# Mutations across a nanobody interface on acyl carrier protein

The target is acyl carrier protein from Paenibacillus, a member of the family that carries growing acyl chains in fatty acid synthesis. The binder, a nanobody (VHH), covers a surface built from three stretches of the target: the N-terminal segment from Met1 to Gln8, the stretch from Gln48 to Gln51, and Leu76 near the C-terminal end. Most of this surface is polar, with Leu5, Tyr50 and Leu76 as its greasier points. Structures and outcomes alike are computed by a model judging its own predicted interfaces; nothing here is measured.

Target: MSEQLKSQLHTLVGEIIEVDDFASDAHLSEELSIDSMMLIEIVARIEQRYQVKVAEELLPQMTSVDAIYSVVSGLLSGESEAAAGASE

Starting nanobody: EVQLAESGGGLVEPGGSLRLSCAASGRDMVLIGMGWGRQAPGKQRELVATITVGGIIDYVDSVKGRFTISRDNAKNTVYLQMNSLKPEDTAVYYCNAKIVDESGDQVDSWGQGTQVTVSS

Predicted structure:
């Protein structure tokens, strides 16, 4: 699960920012120059593909593919949502 | 690829109850939902009940109020409690898993099926 999910998210992000080769820990805004509209598009595509809701409070944490993976992995397991104070 | 292990089918009288269970396993799978479909003789398979990993549940109208789906997230296991069974519920019941495949597409995987027969 974890390797395929991270690979899927790396590819998804790369398609939106139009970069193929970047480190999974690269800071998206500081190193790859994404703006808030690109982040919103990344989130929208994640919500659609994985049928999850990414609460707005989680967006500041989604600073790299590694960070995005941690958020999405938690949402898919149902346990990190409780730690993030998940609300309906 | 995902493997699905179903159990719980059988023969029951009208008005009776059965509980189906299904465990999903697989190396490096991205599971986003599970559920149950059924196929009566001569008919197309239909989804009966689904539950996403986020807990969103949906039922086909013909089973609402009689069937209850639930999921154990820790075990990747889904259950279908079937109450007030009718002869019309007679079918092979298939476990369903919805995954995101390597290409990023949502795809369904289906189990081998378990026979449910409701008859006097």
């Amino acid at each position: 699960m974890s390797e395929q999910l991270k690979s899927q998210l790396h590819t998804l992000v790369g398609e939106i920012i139009e970069v193929d080769d970047f480190a999974s820990d690269a800071h998206l805004s500081e190193e790859l120059s994404i703006d808030s509209m690109m982040l919103i598009e990344i989130v929208a595509r994640i919500e659609q593909r994985y049928q999850v809701k990414v609460a707005e409070e989680l967006l500041p944490q989604m600073t790299s593919v590694d960070a995005i993976y941690s958020v999405v992995s938690g949402l898919l397991s149902g346990e990190s949502e409780a730690a993030a104070g998940a609300s309906e | 690829e995902v493997q699905l292990a179903e159990s719980g089918g059988g023969l029951v009288e009208p008005g009776g109850s059965l509980r189906l269970s299904c465990a999903a396993s697989g190396r490096d799978m991205v599971l986003i939902g599970m559920g149950w479909g059924r196929q009566a003789p001569g008919k197309q398979r239909e989804l009966v009940a689904t539950i996403t990993v986020g807990g969103i549940i949906d039922y086909v109208d013909s089973v609402k109020g009689r069937f209850t789906i639930s999921r154990d997230n820790a075990k990747n296991t889904v259950y279908l409690q079937m109450n007030s069974l009718k002869p019309e519920d007679t079918a092979v019941y298939y476990c369903n898993a919805k995954i995101v495949d390597e290409s990023g597409d949502q795809v369904d995987s289906w189990g081998q099926g378990t026979q449910v027969t409701v008859s006097s």

Residues are numbered sequentially along each chain. In the starting complex, CDR1 of the binder places Asp28 against the target's N-terminus, Val30 on Gln4, Leu5 and Tyr50, and Ile32 on Tyr50 and Gln51. Val53 in CDR2 packs on Leu76. In CDR3, Val100 sits on Gln8, Arg49 and Tyr50, while the Gln106 side chain hydrogen-bonds to the backbone of Gln48 and Arg49. Each mutant is compared with the reference, the best-ranked design so far, and replaces it only by ranking higher.

## Valine for Leu31 and Ile32, tyrosine for Gly104

The first mutant carries valine in place of Leu31, valine in place of Ile32 and tyrosine in place of Gly104. It ranks far lower than the reference, which stays as it is. In the reference, Ile32 packs on target Tyr50 and Gln51, Leu31 just reaches Leu76, and the backbone of Gly104 hydrogen-bonds to Arg49. The model finds no dependable placement for the mutant, so its contacts cannot be read. The bulk of tyrosine where there was no side chain may contribute, but the three mutations are not separated.

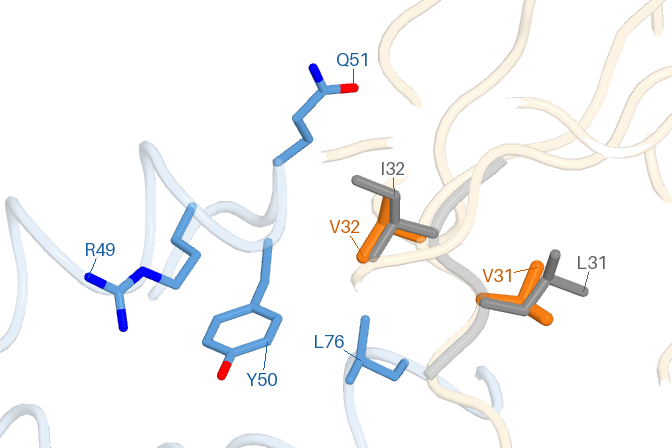
Valine in place of binder Leu31 and Ile32, near target Arg49, Tyr50, Gln51 and Leu76, with the old side chains gray, the new ones orange and the target's residues blue. Throughout, dashed lines are the polar contacts of just the one model drawn; the text follows the consensus of the predictions, so the two can differ.

## Glycine for Asp28, threonine for Val53

Here glycine stands in place of Asp28 and threonine in place of Val53. The result is a far poorer predicted binder, and the reference is kept. The Asp28 side chain hydrogen-bonds to the backbone of target residues Met1 to Gln4; Gly28 only grazes Gln4. Thr53 still packs on Leu76 and adds a hydrogen bond to its backbone. Since glycine has no side chain to replace those bonds, the loss at 28 probably outweighs the gain at 53.

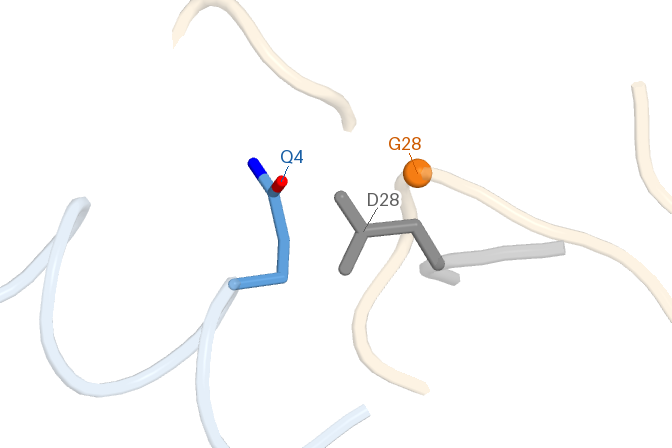
Glycine in place of binder Asp28, near target Gln4, with the old binder laid onto the new pose.

## Proline for Met29, isoleucine for Leu31, tyrosine for Val53

This mutant combines proline in place of Met29, isoleucine in place of Leu31 and tyrosine in place of Val53. It ranks higher than the reference, and all three mutations are carried forward. Pro29 and Ile31 touch the target as lightly as their predecessors did. Tyr53 keeps the packing on Leu76, now joined by Ile32, and the side chain of the binder's framework Arg71 hydrogen-bonds to the backbone of Leu76. A larger aromatic surface against a leucine is a plausible source of the gain, though the mutations are not tested apart.

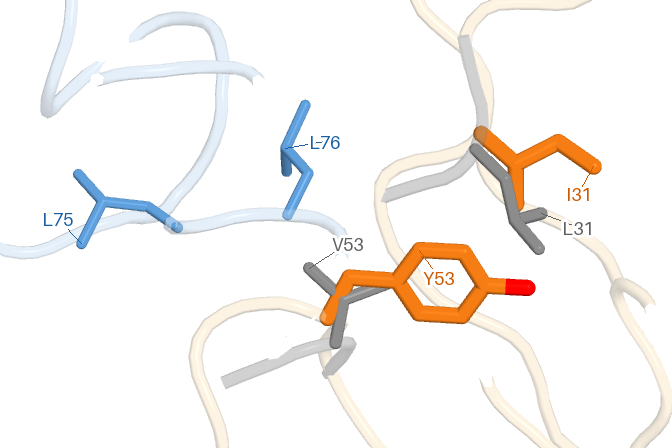
Tyrosine in place of binder Val53 and isoleucine in place of Leu31, near target Leu75 and Leu76.

## Histidine for Asp28, leucine for Tyr53

The next mutant has histidine in place of Asp28 and leucine in place of Tyr53. Computed binding goes down sharply, and the reference stands. Asp28 holds Ser2 and the backbone of Glu3 and Gln4 through its side chain; His28 makes only slight contact with Gln4. Leu53 still packs on Leu76, but the bond from Arg71 disappears. Losing the compact acidic group at 28 is a likely cost, with an unknown share owed to position 53.

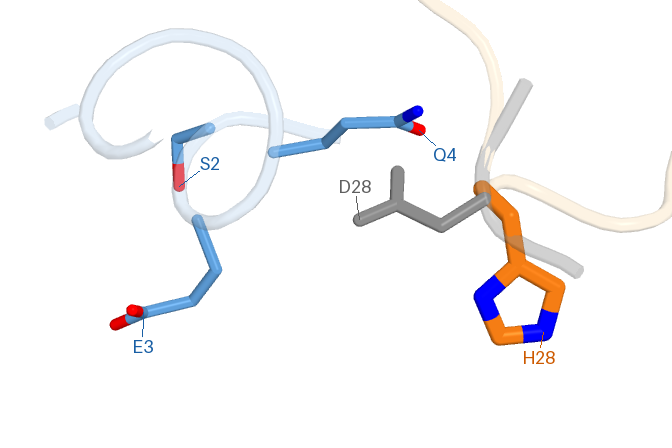
Histidine in place of binder Asp28, near target Ser2, Glu3 and Gln4.

## Isoleucine for Thr52, alanine for Gly54, tyrosine for Asp101

Isoleucine now replaces Thr52, alanine replaces Gly54 and tyrosine replaces Asp101. The mutant comes out behind in the prediction, so none of these is kept. CDR2 actually gains contact: Ile52 packs on target Gln51, and Ala54 on Val52 and Leu75. CDR3 loses it, as the backbone hydrogen bonds from position 101 to Gln8 and from Gly104 to Arg49 both vanish. The bulk of tyrosine may disturb this loop, although the trio leaves that unproven.

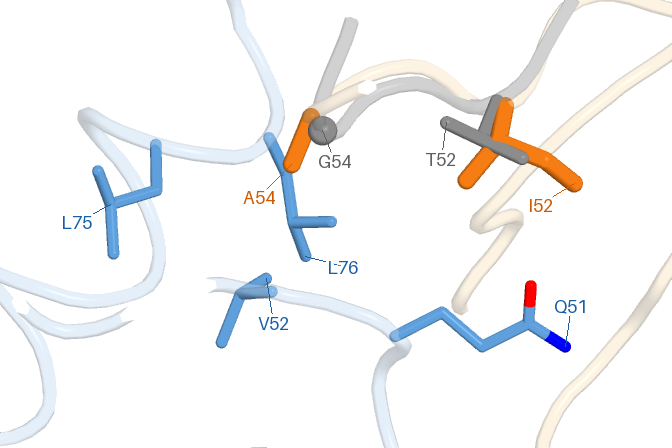
Alanine in place of binder Gly54 and isoleucine in place of Thr52, near target Gln51, Val52, Leu75 and Leu76.

## Valine for Ile31, leucine for Val100

Two apolar residues change to other apolar residues: valine in place of Ile31 and leucine in place of Val100. By the model, this mutant is much less likely to bind, and the reference remains. Ile31 makes only light contact with Leu76, whereas Val100 packs on Gln8, Arg49 and Tyr50 and hydrogen-bonds to Gln8 through its backbone. No reliable placement emerges for the mutant. Leucine's extra size at 100 may be the difficulty, but the contacts cannot confirm it.

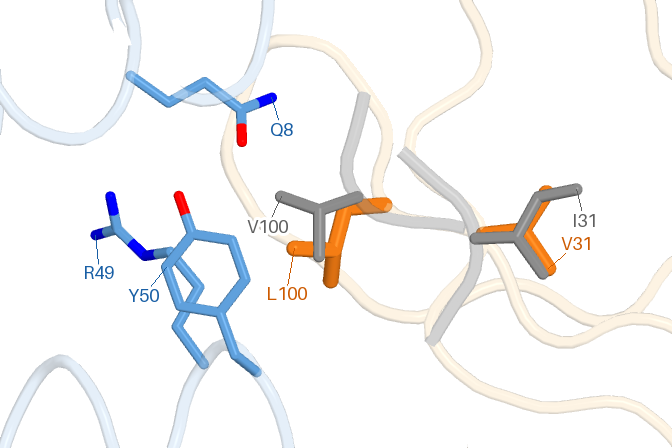
Leucine in place of binder Val100 and valine in place of Ile31, near target Gln8, Arg49 and Tyr50.

## Phenylalanine for Tyr53, serine for Gly104

Phenylalanine takes the place of Tyr53, and serine the place of Gly104. This pair is a better predicted binder and becomes the new reference. Phe53 packs on Leu76 just as Tyr53 did, without the hydroxyl group. Ser104 packs on Arg49, replacing the backbone hydrogen bond that Gly104 made there, and Gln106 loses a bond to Gln51. A wholly apolar ring may suit Leu76 better, but either mutation could carry the gain.

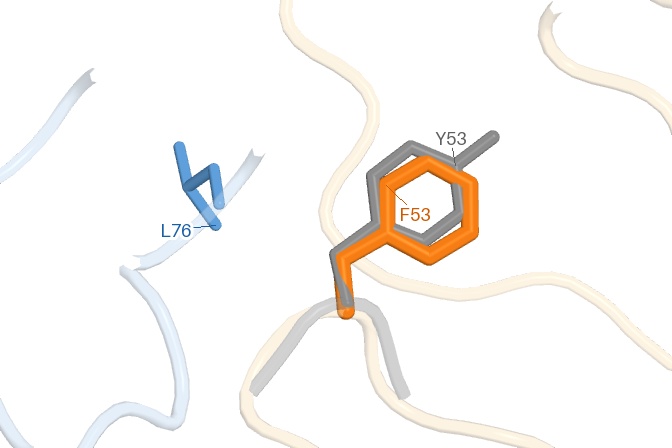
Phenylalanine in place of binder Tyr53, near target Leu76.

## Serine for Lys98, methionine for Glu102, glutamate for Ser104

Three CDR3 residues change together: serine in place of Lys98, methionine in place of Glu102 and glutamate in place of Ser104. The mutant ranks far lower, leaving the reference in place. Some of its contacts look favorable. Met102 gains a backbone hydrogen bond to Gln4, and Glu104 forms a salt bridge with Arg49 while packing on Gln8 and Thr11. Yet Glu104 also lies close to the target's Glu15, and repulsion between like charges may offset part of this. The contacts do not explain so large a drop.

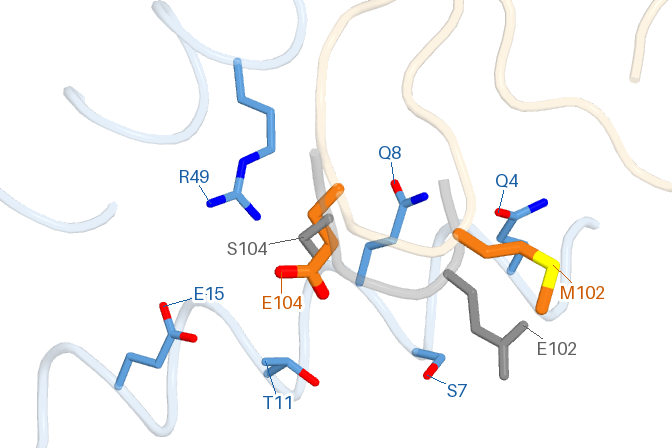
Glutamate in place of binder Ser104 and methionine in place of Glu102, near target Gln4, Ser7, Gln8, Thr11, Glu15 and Arg49.

## Asparagine for Thr52, leucine for Val100, phenylalanine for Asp101

Asparagine replaces Thr52, leucine replaces Val100 and phenylalanine replaces Asp101. Predicted binding falls a long way, and the reference is unchanged. Thr52 only brushes Gln51, but Val100 and Asp101 both hydrogen-bond to Gln8 through their backbones, and Val100 also packs on Arg49 and Tyr50. The mutant has no trustworthy placement. Two larger side chains next to each other may be hard to accommodate in this part of CDR3.

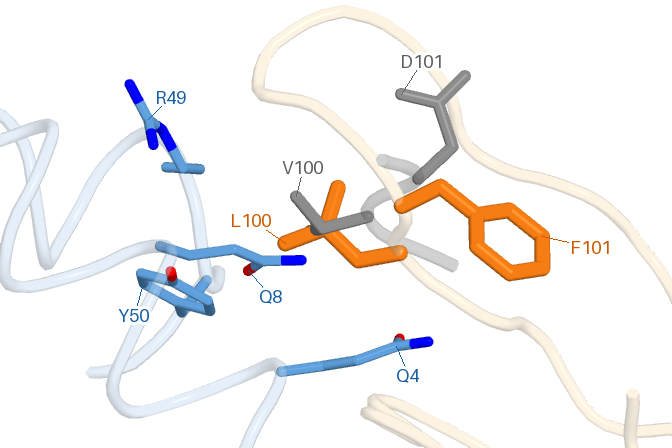
Leucine in place of binder Val100 and phenylalanine in place of Asp101, near target Gln4, Gln8, Arg49 and Tyr50.

## Aspartate for Glu102, leucine for Gln106

This mutant has aspartate in place of Glu102 and leucine in place of Gln106. It comes out far behind in the prediction, and the reference is retained. Asp102 gains a hydrogen bond to Gln4, and Ser104 one to Arg49. Against this, Leu106 loses the bonds that the Gln106 side chain makes to the backbone of Gln48 and Arg49, keeping only faint contact with Gln51. An apolar leucine cannot make such bonds, which is the likelier reason for the drop.

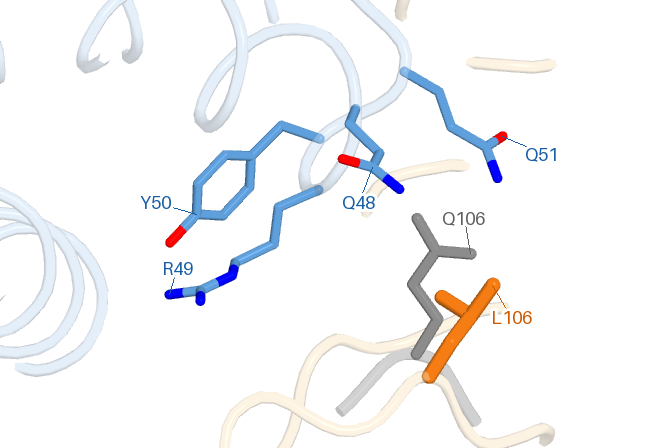
Leucine in place of binder Gln106, near target Gln48, Arg49, Tyr50 and Gln51.

## Alanine for Asp28, arginine for Phe53, isoleucine for Val100

Alanine stands in place of Asp28, arginine in place of Phe53 and isoleucine in place of Val100. The mutant is a far poorer predicted binder, so the reference holds. All three positions matter in the reference: Asp28 bonds to the N-terminal segment, Phe53 packs on Leu76, and Val100 covers Gln8, Arg49 and Tyr50. With no dependable placement to inspect, blame cannot be divided. Replacing an apolar ring beside Leu76 with a charged side chain is one plausible cost.

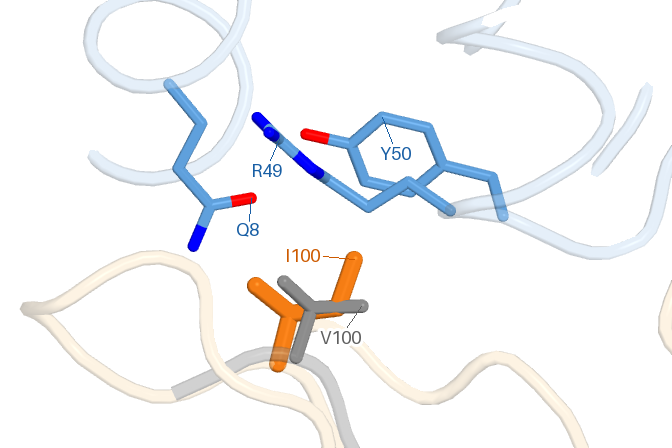
Isoleucine in place of binder Val100, near target Gln8, Arg49 and Tyr50, with the variant laid onto the earlier design's pose.

## Phenylalanine for Gly54, asparagine for Asp101

Phenylalanine replaces Gly54 and asparagine replaces Asp101. The mutant ranks level with the reference, which is therefore kept. Gly54 lightly touches Gln51, Val52 and Leu75; Phe54 packs on target Val52, Lys53 and Leu75. Asn101 preserves the backbone hydrogen bond to Gln8. The added ring gives more contact but no predicted advantage, perhaps because this edge of the interface contributes little.

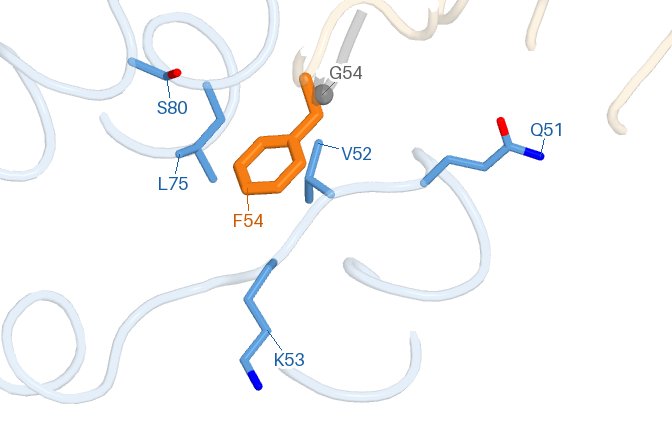
Phenylalanine in place of binder Gly54, near target Gln51, Val52, Lys53, Leu75 and Ser80.

## Glutamate for Asp28, asparagine for Asp101

Asparagine in place of Asp101 appears again, now with glutamate in place of Asp28. The mutant ranks lower, and the reference stays. Asn101 again keeps its backbone bond to Gln8. Glu28 still hydrogen-bonds to the backbone of Glu3 and Gln4, but it loses its predecessor's side-chain bond to Ser2 and the packing on Ser2 and Gln4. The charge is the same, so the longer side chain is the probable problem.

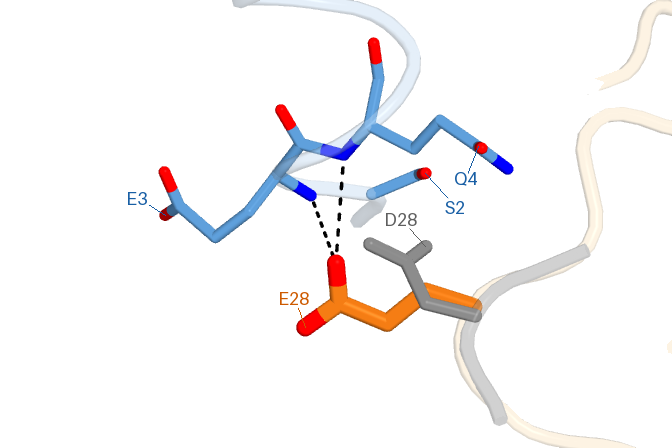
Glutamate in place of binder Asp28, near target Ser2, Glu3 and Gln4.

## Leucine for Asp28, valine for Thr52

Leucine takes the place of Asp28 and valine that of Thr52. By the model, the mutant is less likely to bind than the reference, which is not replaced. Val52 brushes Gln51 much as Thr52 does. Leu28, however, gives up the whole set of hydrogen bonds to Ser2, Glu3 and Gln4 for a marginal contact with Gln4, and Val100 no longer packs on Gln8. An apolar side chain cannot satisfy this polar segment, which probably accounts for much of the loss.

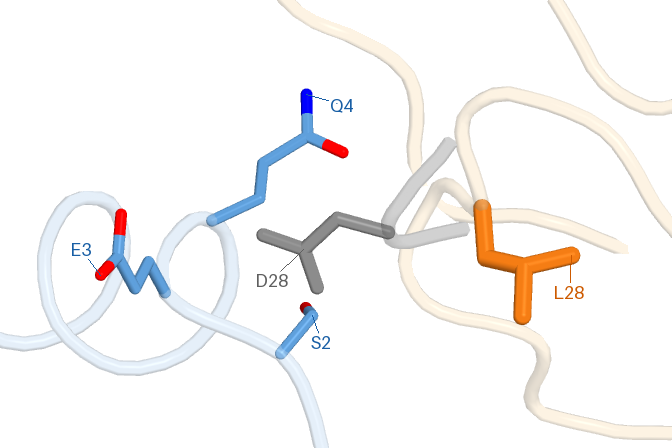
Leucine in place of binder Asp28, near target Ser2, Glu3 and Gln4.

## Asparagine for Asp101, proline for Ser104

The same asparagine in place of Asp101 is now paired with proline in place of Ser104. Computed binding goes down, and the reference is maintained. This time Asn101 loses the backbone bond to Gln8, and Pro104 has only slight contact with Arg49, where Ser104 packs. Val30 gains packing on Gln8 and Gln106 a bond to Gln51, without making up the difference. Proline's rigidity may alter the loop, though the pair leaves this open.

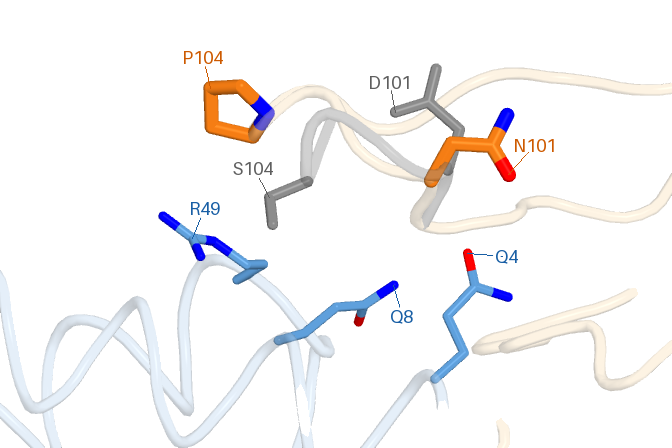
Asparagine in place of binder Asp101 and proline in place of Ser104, near target Gln4, Gln8 and Arg49.

## Isoleucine for Val30, serine for Ile31, aspartate for Ser104

Isoleucine replaces Val30, serine replaces Ile31 and aspartate replaces Ser104. The mutant ranks far below the reference, and nothing is carried forward. Val30 packs on Gln4, Leu5 and Tyr50, Ile31 lightly meets Leu76, and Ser104 packs on Arg49. The model offers no credible placement of the mutant, so the cause stays unresolved. Isoleucine's added size at 30 is one possible factor.

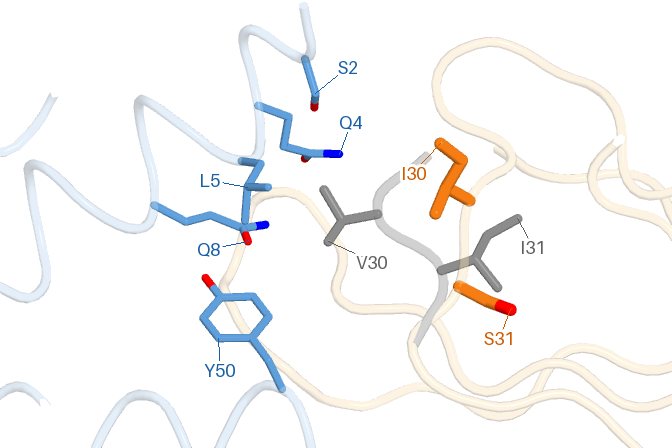
Isoleucine in place of binder Val30 and serine in place of Ile31, near target Ser2, Gln4, Leu5, Gln8 and Tyr50, with the variant laid onto the earlier design's pose.

## Tryptophan for Val30, leucine for Gly54, tyrosine for Val100

Tryptophan stands in place of Val30, leucine in place of Gly54 and tyrosine in place of Val100. Predicted binding drops steeply, and the reference persists. Val30 and Val100 both pack on Tyr50, the first also on Gln4 and Leu5, the second also on Gln8 and Arg49. Once more there is no reliable placement to examine. Two bulky aromatic residues replacing small valines could well be too large for this shared area.

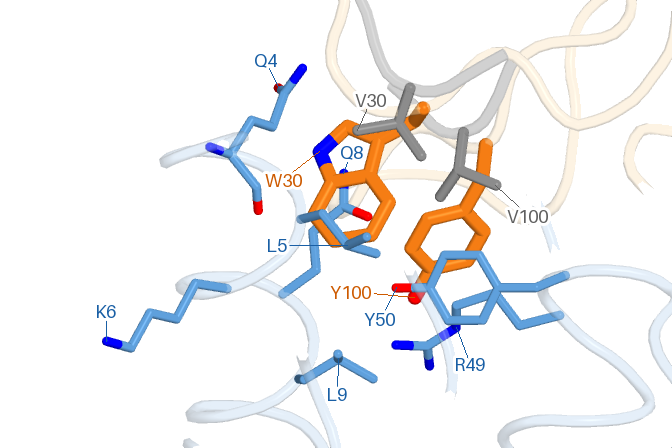
Tryptophan in place of binder Val30 and tyrosine in place of Val100, near target Gln4, Leu5, Lys6, Gln8, Leu9, Arg49 and Tyr50, with the variant laid onto the earlier design's pose.

## Glycine for Asp28, valine for Ile31, aspartate for Ser104

Glycine in place of Asp28 is combined with valine in place of Ile31 and aspartate in place of Ser104. The mutant is a much poorer predicted binder than the reference. Asp104 packs on Arg49 and forms a salt bridge with it, while Val31 touches Met1 and Leu76 only lightly. Gly28 keeps just traces of contact with Met1 and Gln4, and Val100 stops packing on Gln8. The missing side chain at 28 probably costs more than the salt bridge returns.

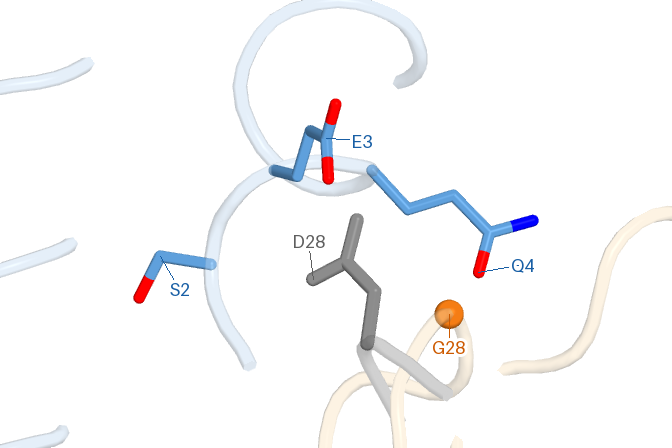
Glycine in place of binder Asp28, near target Ser2, Glu3 and Gln4.

## The best-ranked design

The overall best is the mutant that introduced Phe53 and Ser104 on top of Pro29 and Ile31. It ranks far higher than the starting nanobody, and the model is confident in its interface.

Best design: EVQLAESGGGLVEPGGSLRLSCAASGRDPVIIGMGWGRQAPGKQRELVATITFGGIIDYVDSVKGRFTISRDNAKNTVYLQMNSLKPEDTAVYYCNAKIVDESSDQVDSWGQGTQVTVSS

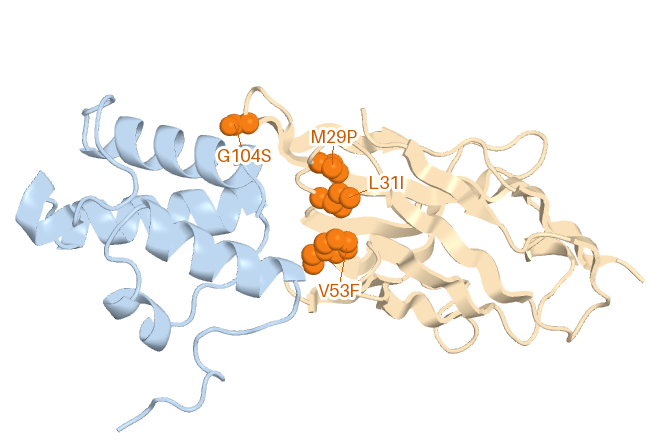
The whole complex, with the target pale blue, the binder pale orange and the side chains that differ from the start shown as orange spheres.

## What this target wants from a binder

The predictions favor a short acidic side chain at position 28, facing the backbone of the target's N-terminal segment. Glycine, alanine, leucine, histidine and even glutamate all appear in lower-ranked mutants, though always beside another mutation.

At position 53, they favor an aromatic residue against Leu76. Tyrosine and then phenylalanine arrive with gains, while threonine, leucine and arginine appear in poorer combinations. Valines at 30 and 100 are best left alone: every larger replacement tried there belongs to a mutant ranked far lower, although none is tested singly. Gln106 seems to need a polar side chain that can reach the backbone of Gln48 and Arg49, on the evidence of one leucine mutant.

Position 104 appears to suit a small residue. Serine comes with a gain, whereas tyrosine, proline and the acidic residues do not, even when a salt bridge to Arg49 forms. At 101, asparagine is tolerated in one pairing but not in two others, and the bulky aromatics fare poorly in their combinations. Extra bulk at 54 adds contact without a predicted benefit.

The broader lesson is that new contacts do not guarantee a better prediction. What the predictions favor is keeping the polar hold on the N-terminal segment and on Gln48 and Arg49, fitting an aromatic ring to Leu76, and avoiding bulk around Tyr50.